Mutations in a minibinder directed at ribosomal RNA small subunit methyltransferase G

The target was ribosomal RNA small subunit methyltransferase G from Pseudomonadota.

Target sequence: MKEDEARAWLAERFPAAAVSRLAHFAEIVTQETERQNLISPSTIPLIWSRHIVDSAQLLSFAPATAQHWVDIGTGAGFPGIVAAILFDGQVTMIEPRAKRAIFLRKTAEALGVSAIVHQARAETAPVKQANIISARAVATVDALFGMTAQYRSPETTYLLPRGRTGQDEIVKARGEWHGTFHVEQSVTDPTSIILIATGVRARCSASR

Starting binder sequence: MYYEFIARVPNRPPIIIFINTPVEADLSGREPFGPGDPDELPEEIREQVELVLRRYFGVNLRDVPFEFREIPER

Co-folded model of the target and the binder:
């Protein structure tokens, strides 16, 4: 997806005020990447497709009844801050690195968005009952399901952007995890998918 | 039990859903599930598949031909 196409894609789907906030967020991330490793510098010219639309497309798969979105290892705020701008509900971001957590809080304030930022590891964050769990490039799918056991209920939907190896990760996860899985094509990259998982729960070792 | 559900909608790519569940399905007949016969699916699996089809694809399970099979574990 080209940058002009990415901006048009957003303008077609979201109010102008929301797109303006996304533009402000892009500027903030670009400036802060000079000070800390938020995004790869090679992706700055591609920020609208590689980061903003790559995050915003997840809104198309959010259940209409969802009220609480938890983003794991949000880093520079992808998808966490993008969701906080676009999602009509509560957004919680979990980021273990102090400098990044401070950046996320300052950024949410500067953008006028209400979001909760926990500086914590995913396994120990004081978060419960997520309707949506997202994570971009944080861990293997298998590990992520283990890390987020406290957050989920039977209705929880995982929205997981994955690269070329996404299908292989589904196969690997079935050894430890029950659930219902399908993939959606990424609008930004034909080699990328969004893994969608529901009803995720551990396989009991005595289950037979 | 690891299952693959495949819905075939005309002029669209197949919709593929994977289900990993303790629920056992009786597939001994091996006849194709014809259009509008989801009642041969175990209830838990049928509900999960219906949810995915409706929410993400705008498809009613009862309106589409589909295949449902167990995938062997290795």
């Amino acid at each position: 997806m080209k940058e002009d196409e990415a901006r048009a894609w957003l303008a077609e789907r979201f109010p102008a005020a929301a797109v303006s906030r996304l533009a402000h967020f892009a500027e903030i991330v670009t400036q802060e990447t000079e000070r800390q490793n938020l995004i790869s510098p090679s992706t700055i010219p591609l920020i609208w497709s590689r980061h903003i639309v790559d995050s915003a497309q997840l809104l198309s798969f959010a259940p209409a009844t969802a009220q609480h979105w938890v983003d794991i290892g949000t880093g520079a705020g992808f998808p966490g801050i993008v969701a906080a701008i676009l999602f009509d509900g509560q957004v919680t971001m979990i980021e273990p690195r102090a400098k990044r957590a401070i950046f996320l809080r300052k950024t949410a304030e500067a953008l006028g968005v209400s979001a909760i930022v926990h500086q914590a590891r995913a396994e120990t964050a004081p978060v419960k009952q997520a309707n949506i769990i997202s994570a971009r490039a944080v861990a293997t799918v298998d590990a992520l399901f283990g890390m987020t056991a406290q957050y989920r209920s039977p209705e929880t939907t995982y929205l997981l952007p994955r690269g070329r190896t996404g299908q292989d990760e589904i196969v690997k996860a079935r050894g430890e995890w029950h659930g219902t899985f399908h993939v959606e094509q990424s609008v930004t990259d034909p080699t990328s998918i969004i893994l969608i998982a529901t009803g995720v729960r551990a396989r009991c070792s005595a289950s037979r | 039990m690891y299952y693959e559900f495949i819905a075939r909608v005309p002029n669209r790519p197949p919709i593929i859903i994977f289900i990993n569940t303790p629920v056992e399905a009786d597939l001994s007949g091996r006849e194709p599930f014809g259009p509008g016969d989801p009642d041969e699916l175990p209830e838990e699996i049928r509900e999960q598949v219906e949810l995915v089809l409706r929410r993400y694809f705008g498809v009613n399970l009862r309106d589409v031909p589909f295949e449902f099979r167990e995938i062997p574990e290795r």

All structures and binding effects described here were predicted rather than measured, and experiments might show otherwise.

The first binder mutant, Pro22Thr+Ile71Glu, was predicted to leave binding about the same, so the starting design remained the incumbent, the best design so far. Both mutations lay in loops. Threonine rested against target His178 as proline had, while glutamate gave up isoleucine's glancing contact with target Arg174. Elsewhere, binder Asn20 gained contacts and binder Gln48 lost its hold on target Thr180, shifts that may have offset each other.

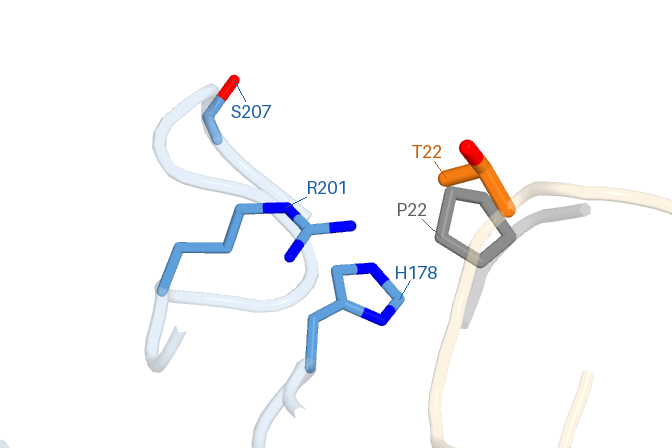
Pro22Thr is shown with target His178, Arg201 and Ser207, the old side chain in gray, the new one in orange and target residues in blue. Each close-up shows one of several predicted models, with close polar atoms joined by dashes; some don't hold up in repeat predictions, and the text doesn't count them.

Phe18Trp+Gln48Arg was predicted to strengthen binding greatly and became the incumbent. On the binder's second strand, Phe18 had lain against target Ile170 and formed a backbone hydrogen bond with target Phe181. Tryptophan kept both interactions and spread its larger ring system onto target Gln167, Phe181 and His182. In the binder's helix, Arg48 preserved glutamine's packing and hydrogen bond with target Thr180, although it brought a positive charge near target Arg201. Broader aromatic contact was a plausible source of the gain, but neither mutation was tested alone.

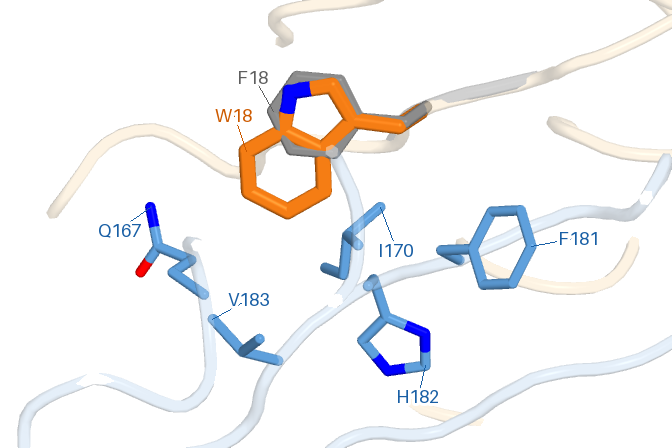
Phe18Trp is shown with target Gln167, Ile170, Phe181 and His182.

Arg48Met was predicted to weaken binding and was discarded. Arginine had lain along target Thr180 and hydrogen-bonded to it, whereas methionine only grazed it. Methionine is also long and flexible but has no charged or hydrogen-donating tip, which suggested that this helix position favored a polar side chain.

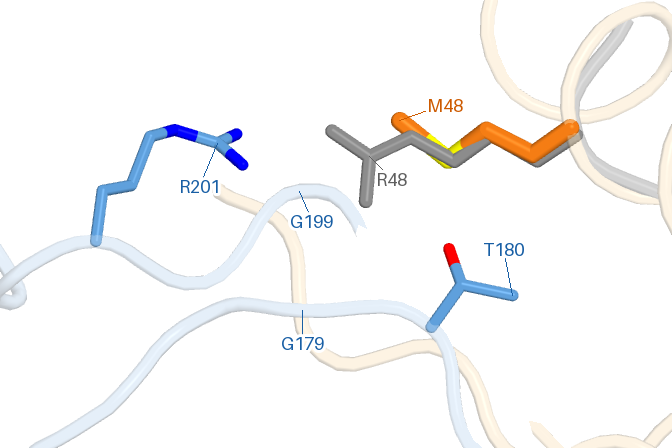
Arg48Met is shown with target Thr180, Gly199 and Arg201.

With Ile17Tyr, the modelled interaction became far weaker, and the incumbent stood. Ile17, on the binder's second strand, had only skimmed target Thr180, Phe181 and His182. The mutant could not be placed reliably on the target, so there were no new contacts to interpret. An aromatic ring may have crowded the strand pairing or disturbed the binder's own fold.

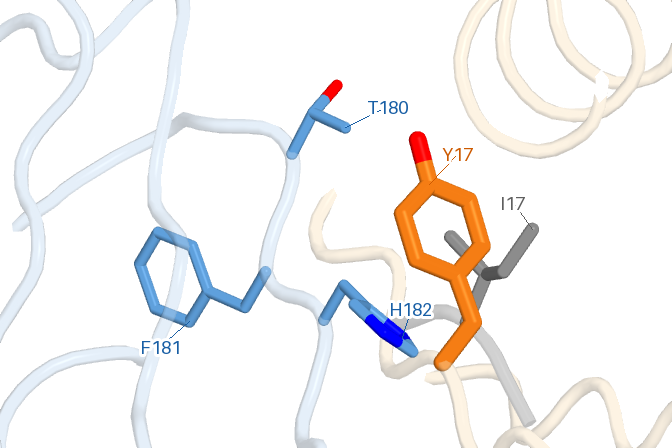
Ile17Tyr is shown with target Thr180, Phe181 and His182.

Phe57Tyr+Pro72Val was predicted to destabilize the complex and was not kept. In the binder's helix, tyrosine retained phenylalanine's contacts with target His182 and Glu184 and added a hydrogen bond to the latter. In the loop, valine lost the backbone hydrogen bond that Pro72 had made to target Arg174. Among other shifts, binder Trp18 left target Ile170, and binder Tyr56 lost its bond to the backbone of target Phe61. The losses apparently outweighed the gains, though either mutation could have been responsible.

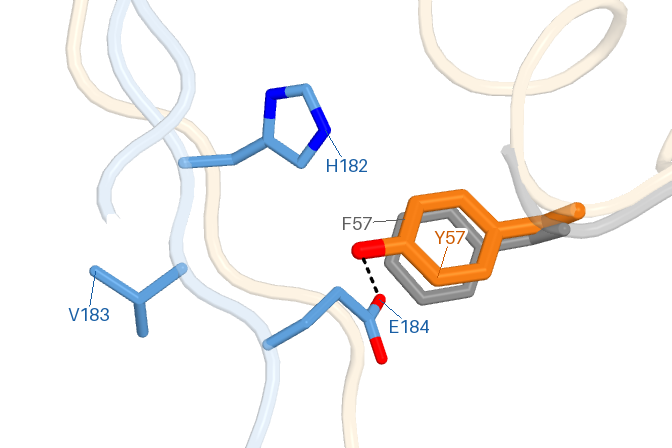
Phe57Tyr is shown with target His182, Val183 and Glu184.

Tyr2Leu was predicted to boost binding and was carried forward. On the binder's first strand, both side chains leaned on target Arg174. Binder Ile71 gained a backbone hydrogen bond to that arginine, while binder Tyr56 lost its bond to target Phe61. The smaller leucine may have fitted the arginine's aliphatic stem while leaving the binder's loop more room to approach.

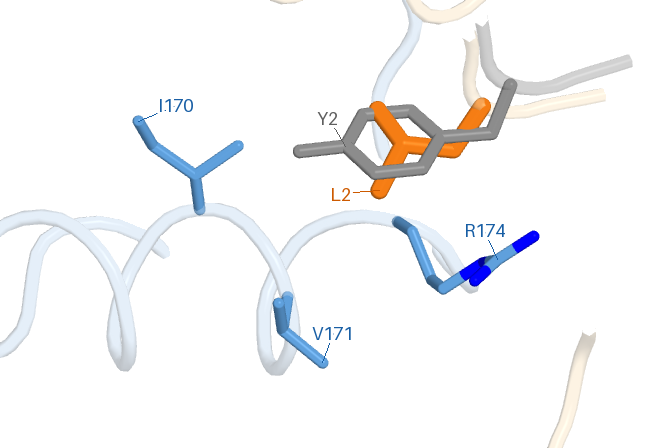
Tyr2Leu is shown with target Ile170, Val171 and Arg174.

Leu2Arg, at the same position, was predicted to diminish binding, so leucine stayed. The new arginine abandoned target Arg174 and lay near the like charge of target Arg203, and the backbone bond from binder Ile71 disappeared. Lost packing and repulsion probably cost more than was recovered by a new salt bridge between binder Glu73 and target Arg203.

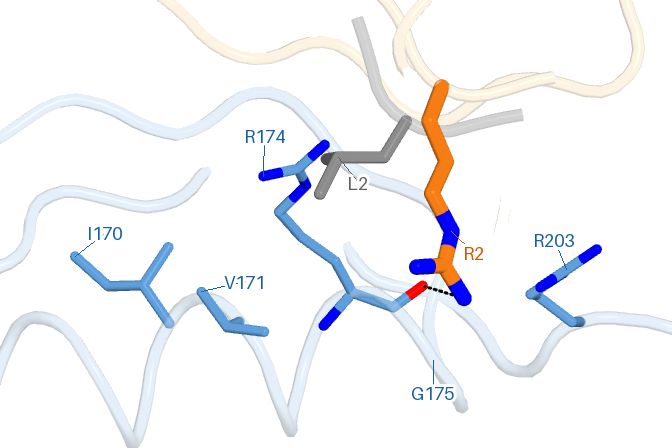
Leu2Arg is shown with target Val171, Arg174 and Arg203.

The modelled interaction became weaker with Trp18Tyr+Asn20Asp, and both second-strand mutations were dropped. Tyrosine kept the contacts with target Ile170 and Phe181 and hydrogen-bonded to target Gln167, but no longer reached target His182. Binder Asn20 had bonded to the backbone of target Arg174 and Trp177; aspartate exchanged those bonds for one to target His178 and a salt bridge with target Arg203. An amide can donate hydrogen bonds to backbone carbonyls and a carboxylate cannot, which may have mattered, but its effect could not be separated from that of the smaller ring.

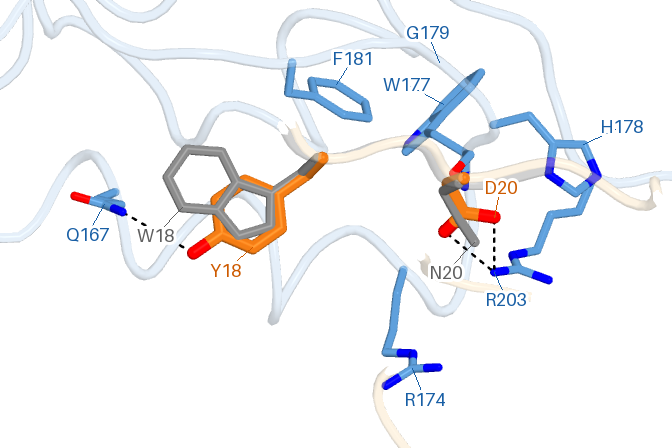
Trp18Tyr+Asn20Asp is shown with target Gln167, Arg174, Trp177, His178, Phe181 and Arg203.

Ile71Glu alone made little difference to predicted binding and was not adopted. The binder's loop lost its backbone hydrogen bond from this position to target Arg174, and glutamate merely brushed the arginine. Placing opposite charges near each other was not enough to produce a salt bridge.

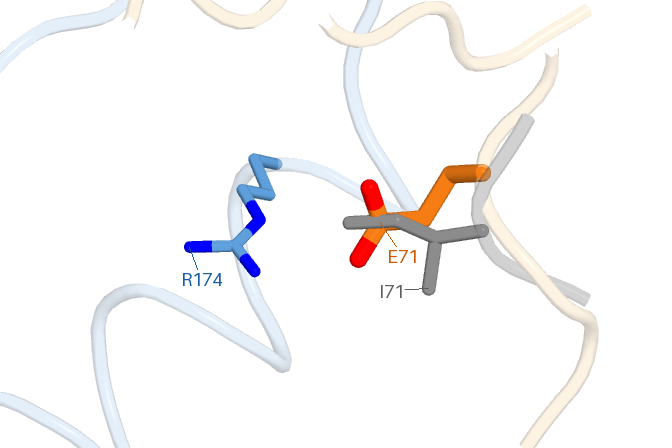
Ile71Glu is shown with target Arg174.

Ile16Thr left the modelled interaction essentially unchanged, and the incumbent remained. Both residues made only marginal contact with target Phe181 and His182. Threonine shares isoleucine's strand-friendly branching, and its added polarity probably mattered little at the edge of the interface.

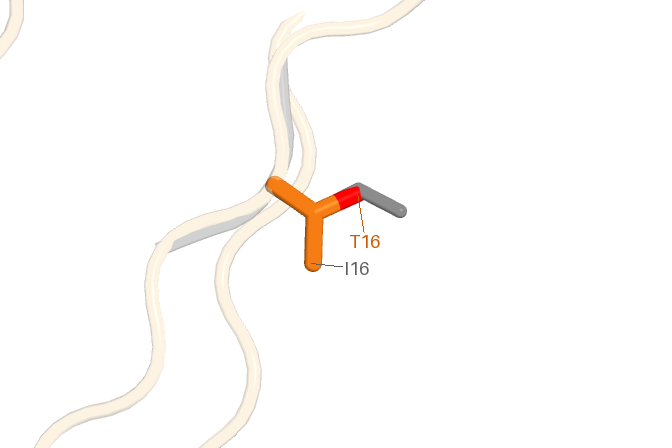
Ile16Thr is shown, with no target residue near enough to be drawn.

Glu4Gly+Ile16Val was predicted to neither stabilize nor destabilize the complex and was set aside. Glycine removed a faint contact between the binder's first strand and target Gln167, while valine skimmed target Phe181 and His182 as isoleucine had. Binder Arg48 regained a hydrogen bond to target Thr180 that had lapsed in the incumbent, with no evident net benefit.

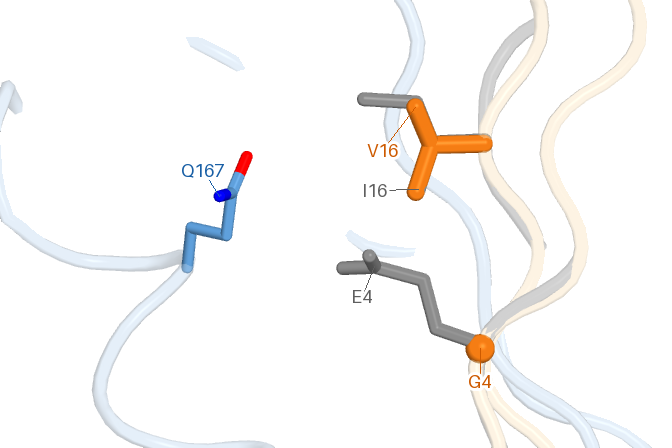
Glu4Gly+Ile16Val is shown with target Gln167.

Asn20Thr+Glu73Asp was predicted to weaken binding and was rejected. Threonine still touched target Arg174 and His178, but bonded to the backbone of target Trp177 and Gly179 instead of Arg174 and Trp177. Near the binder's C terminus, the shorter aspartate lost glutamate's contact with target Arg174, and the backbone bonds from binder Ile71 and Pro72 to that residue also vanished. A looser grip around this arginine was a likely cause, to which both mutations may have contributed.

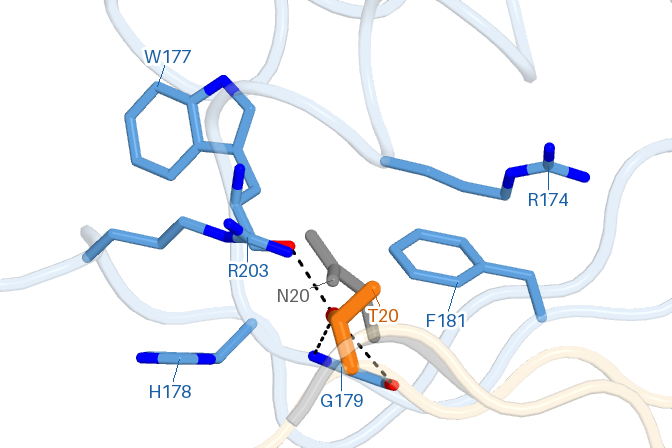
Asn20Thr is shown with target Arg174, Trp177, His178 and Gly179.

Ile17Trp was predicted to diminish binding, and isoleucine was retained. Tryptophan settled against target His182, which isoleucine had scarcely reached, while the neighboring binder Trp18 shifted from target Gln167 and Ile170 to Arg174. That shift had also accompanied the neutral Ile71Glu, so the contacts did not readily explain the loss. Taken with Ile17Tyr, the result suggested that bulky aromatic rings fitted poorly here.

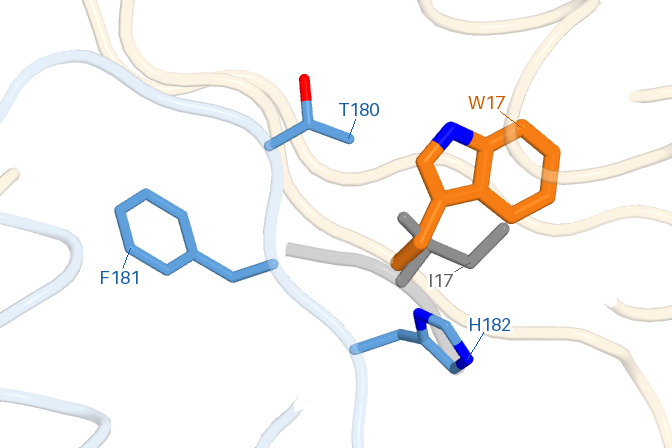
Ile17Trp is shown with target Thr180, Phe181 and His182.

With Arg48Lys+Phe57Leu, predicted binding held about level, and the incumbent was kept. Both helix contacts loosened: lysine only grazed target Thr180, and leucine left target His182 and hardly reached Glu184. Binder Arg12 formed a salt bridge with target Glu184 and binder Ile15 met target His182, perhaps in compensation. Unlike the earlier methionine, lysine also preserved a charged tip at position 48.

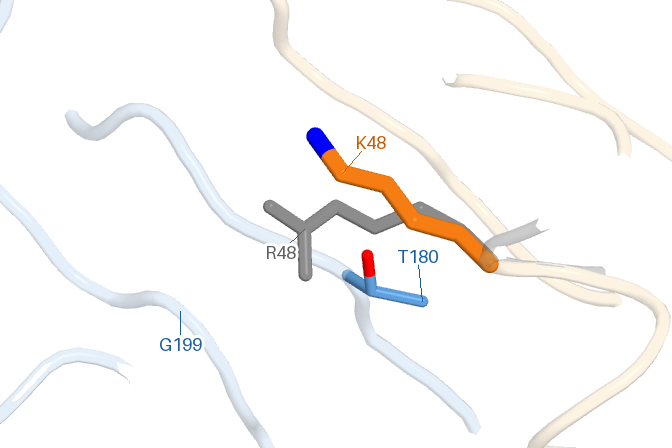
Arg48Lys is shown with target Thr180 and Gly199.

Pro22Asp was predicted to stabilize the complex and became the incumbent. Aspartate maintained this binder loop's contact with target His178 and added a hydrogen bond that proline's side chain could not make and the earlier threonine had not made. That bond probably helped, and a negative charge may also have suited nearby target Arg201. Binder Trp18 and Asn20 rearranged as they had with Ile71Glu, so those shifts were unlikely to explain the gain.

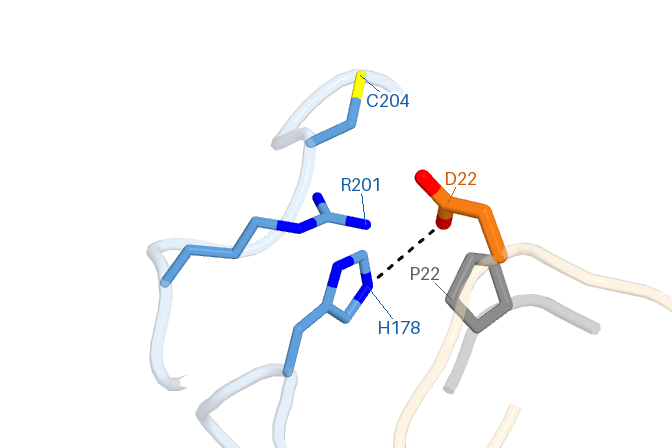
Pro22Asp is shown with target His178, Arg201 and Cys204.

Val59Ile had no appreciable effect on predicted binding and was not carried forward. Neither side chain made lasting contact with the target from this binder loop, so the extra carbon presumably had nothing to engage.

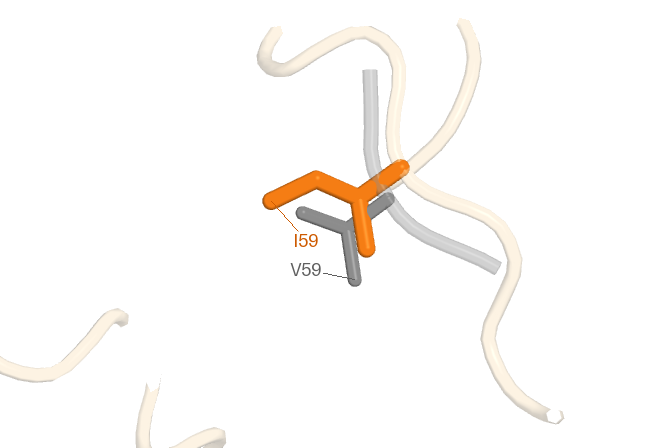
Val59Ile is shown, with no target residue within drawing range.

The best design overall carried Tyr2Leu+Phe18Trp+Pro22Asp+Gln48Arg, and its modelled interaction was far stronger than that of the starting binder, with a confidently predicted interface.

Final binder sequence: MLYEFIARVPNRPPIIIWINTDVEADLSGREPFGPGDPDELPEEIRERVELVLRRYFGVNLRDVPFEFREIPER

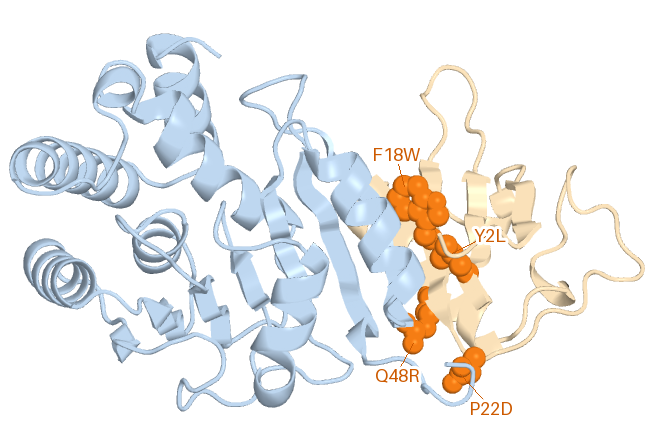
The whole final complex is shown with the target in pale blue, the binder in pale orange and the side chains that differ from the start as orange spheres.

The predictions favored a binder strand paired with the backbone of target Gly179 and Phe181. On that strand they favored a large aromatic residue, Trp18, against target Arg174, Phe181 and His182, and an amide, Asn20, bonding to the target backbone, although both preferences rested on double mutants. Single mutations supported an aliphatic Leu2 against target Arg174, a hydrogen-bonding Asp22 beside target His178, and a polar Arg48 rather than methionine at target Thr180.

The binder's helix also supplied nonpolar and aromatic contacts, with Val52, Tyr56 and Phe57 gathered around target His182 and Tyr56 reaching target Phe61 and Ile196, while binder Glu73 paired with target Arg203. The mutations tried at binder positions 4, 16, 59 and 71 offered no gain. The predictions disfavored aromatic rings at binder position 17, a positive charge at position 2, and the double mutants that replaced Asn20 or Pro72, even when new hydrogen bonds appeared in exchange.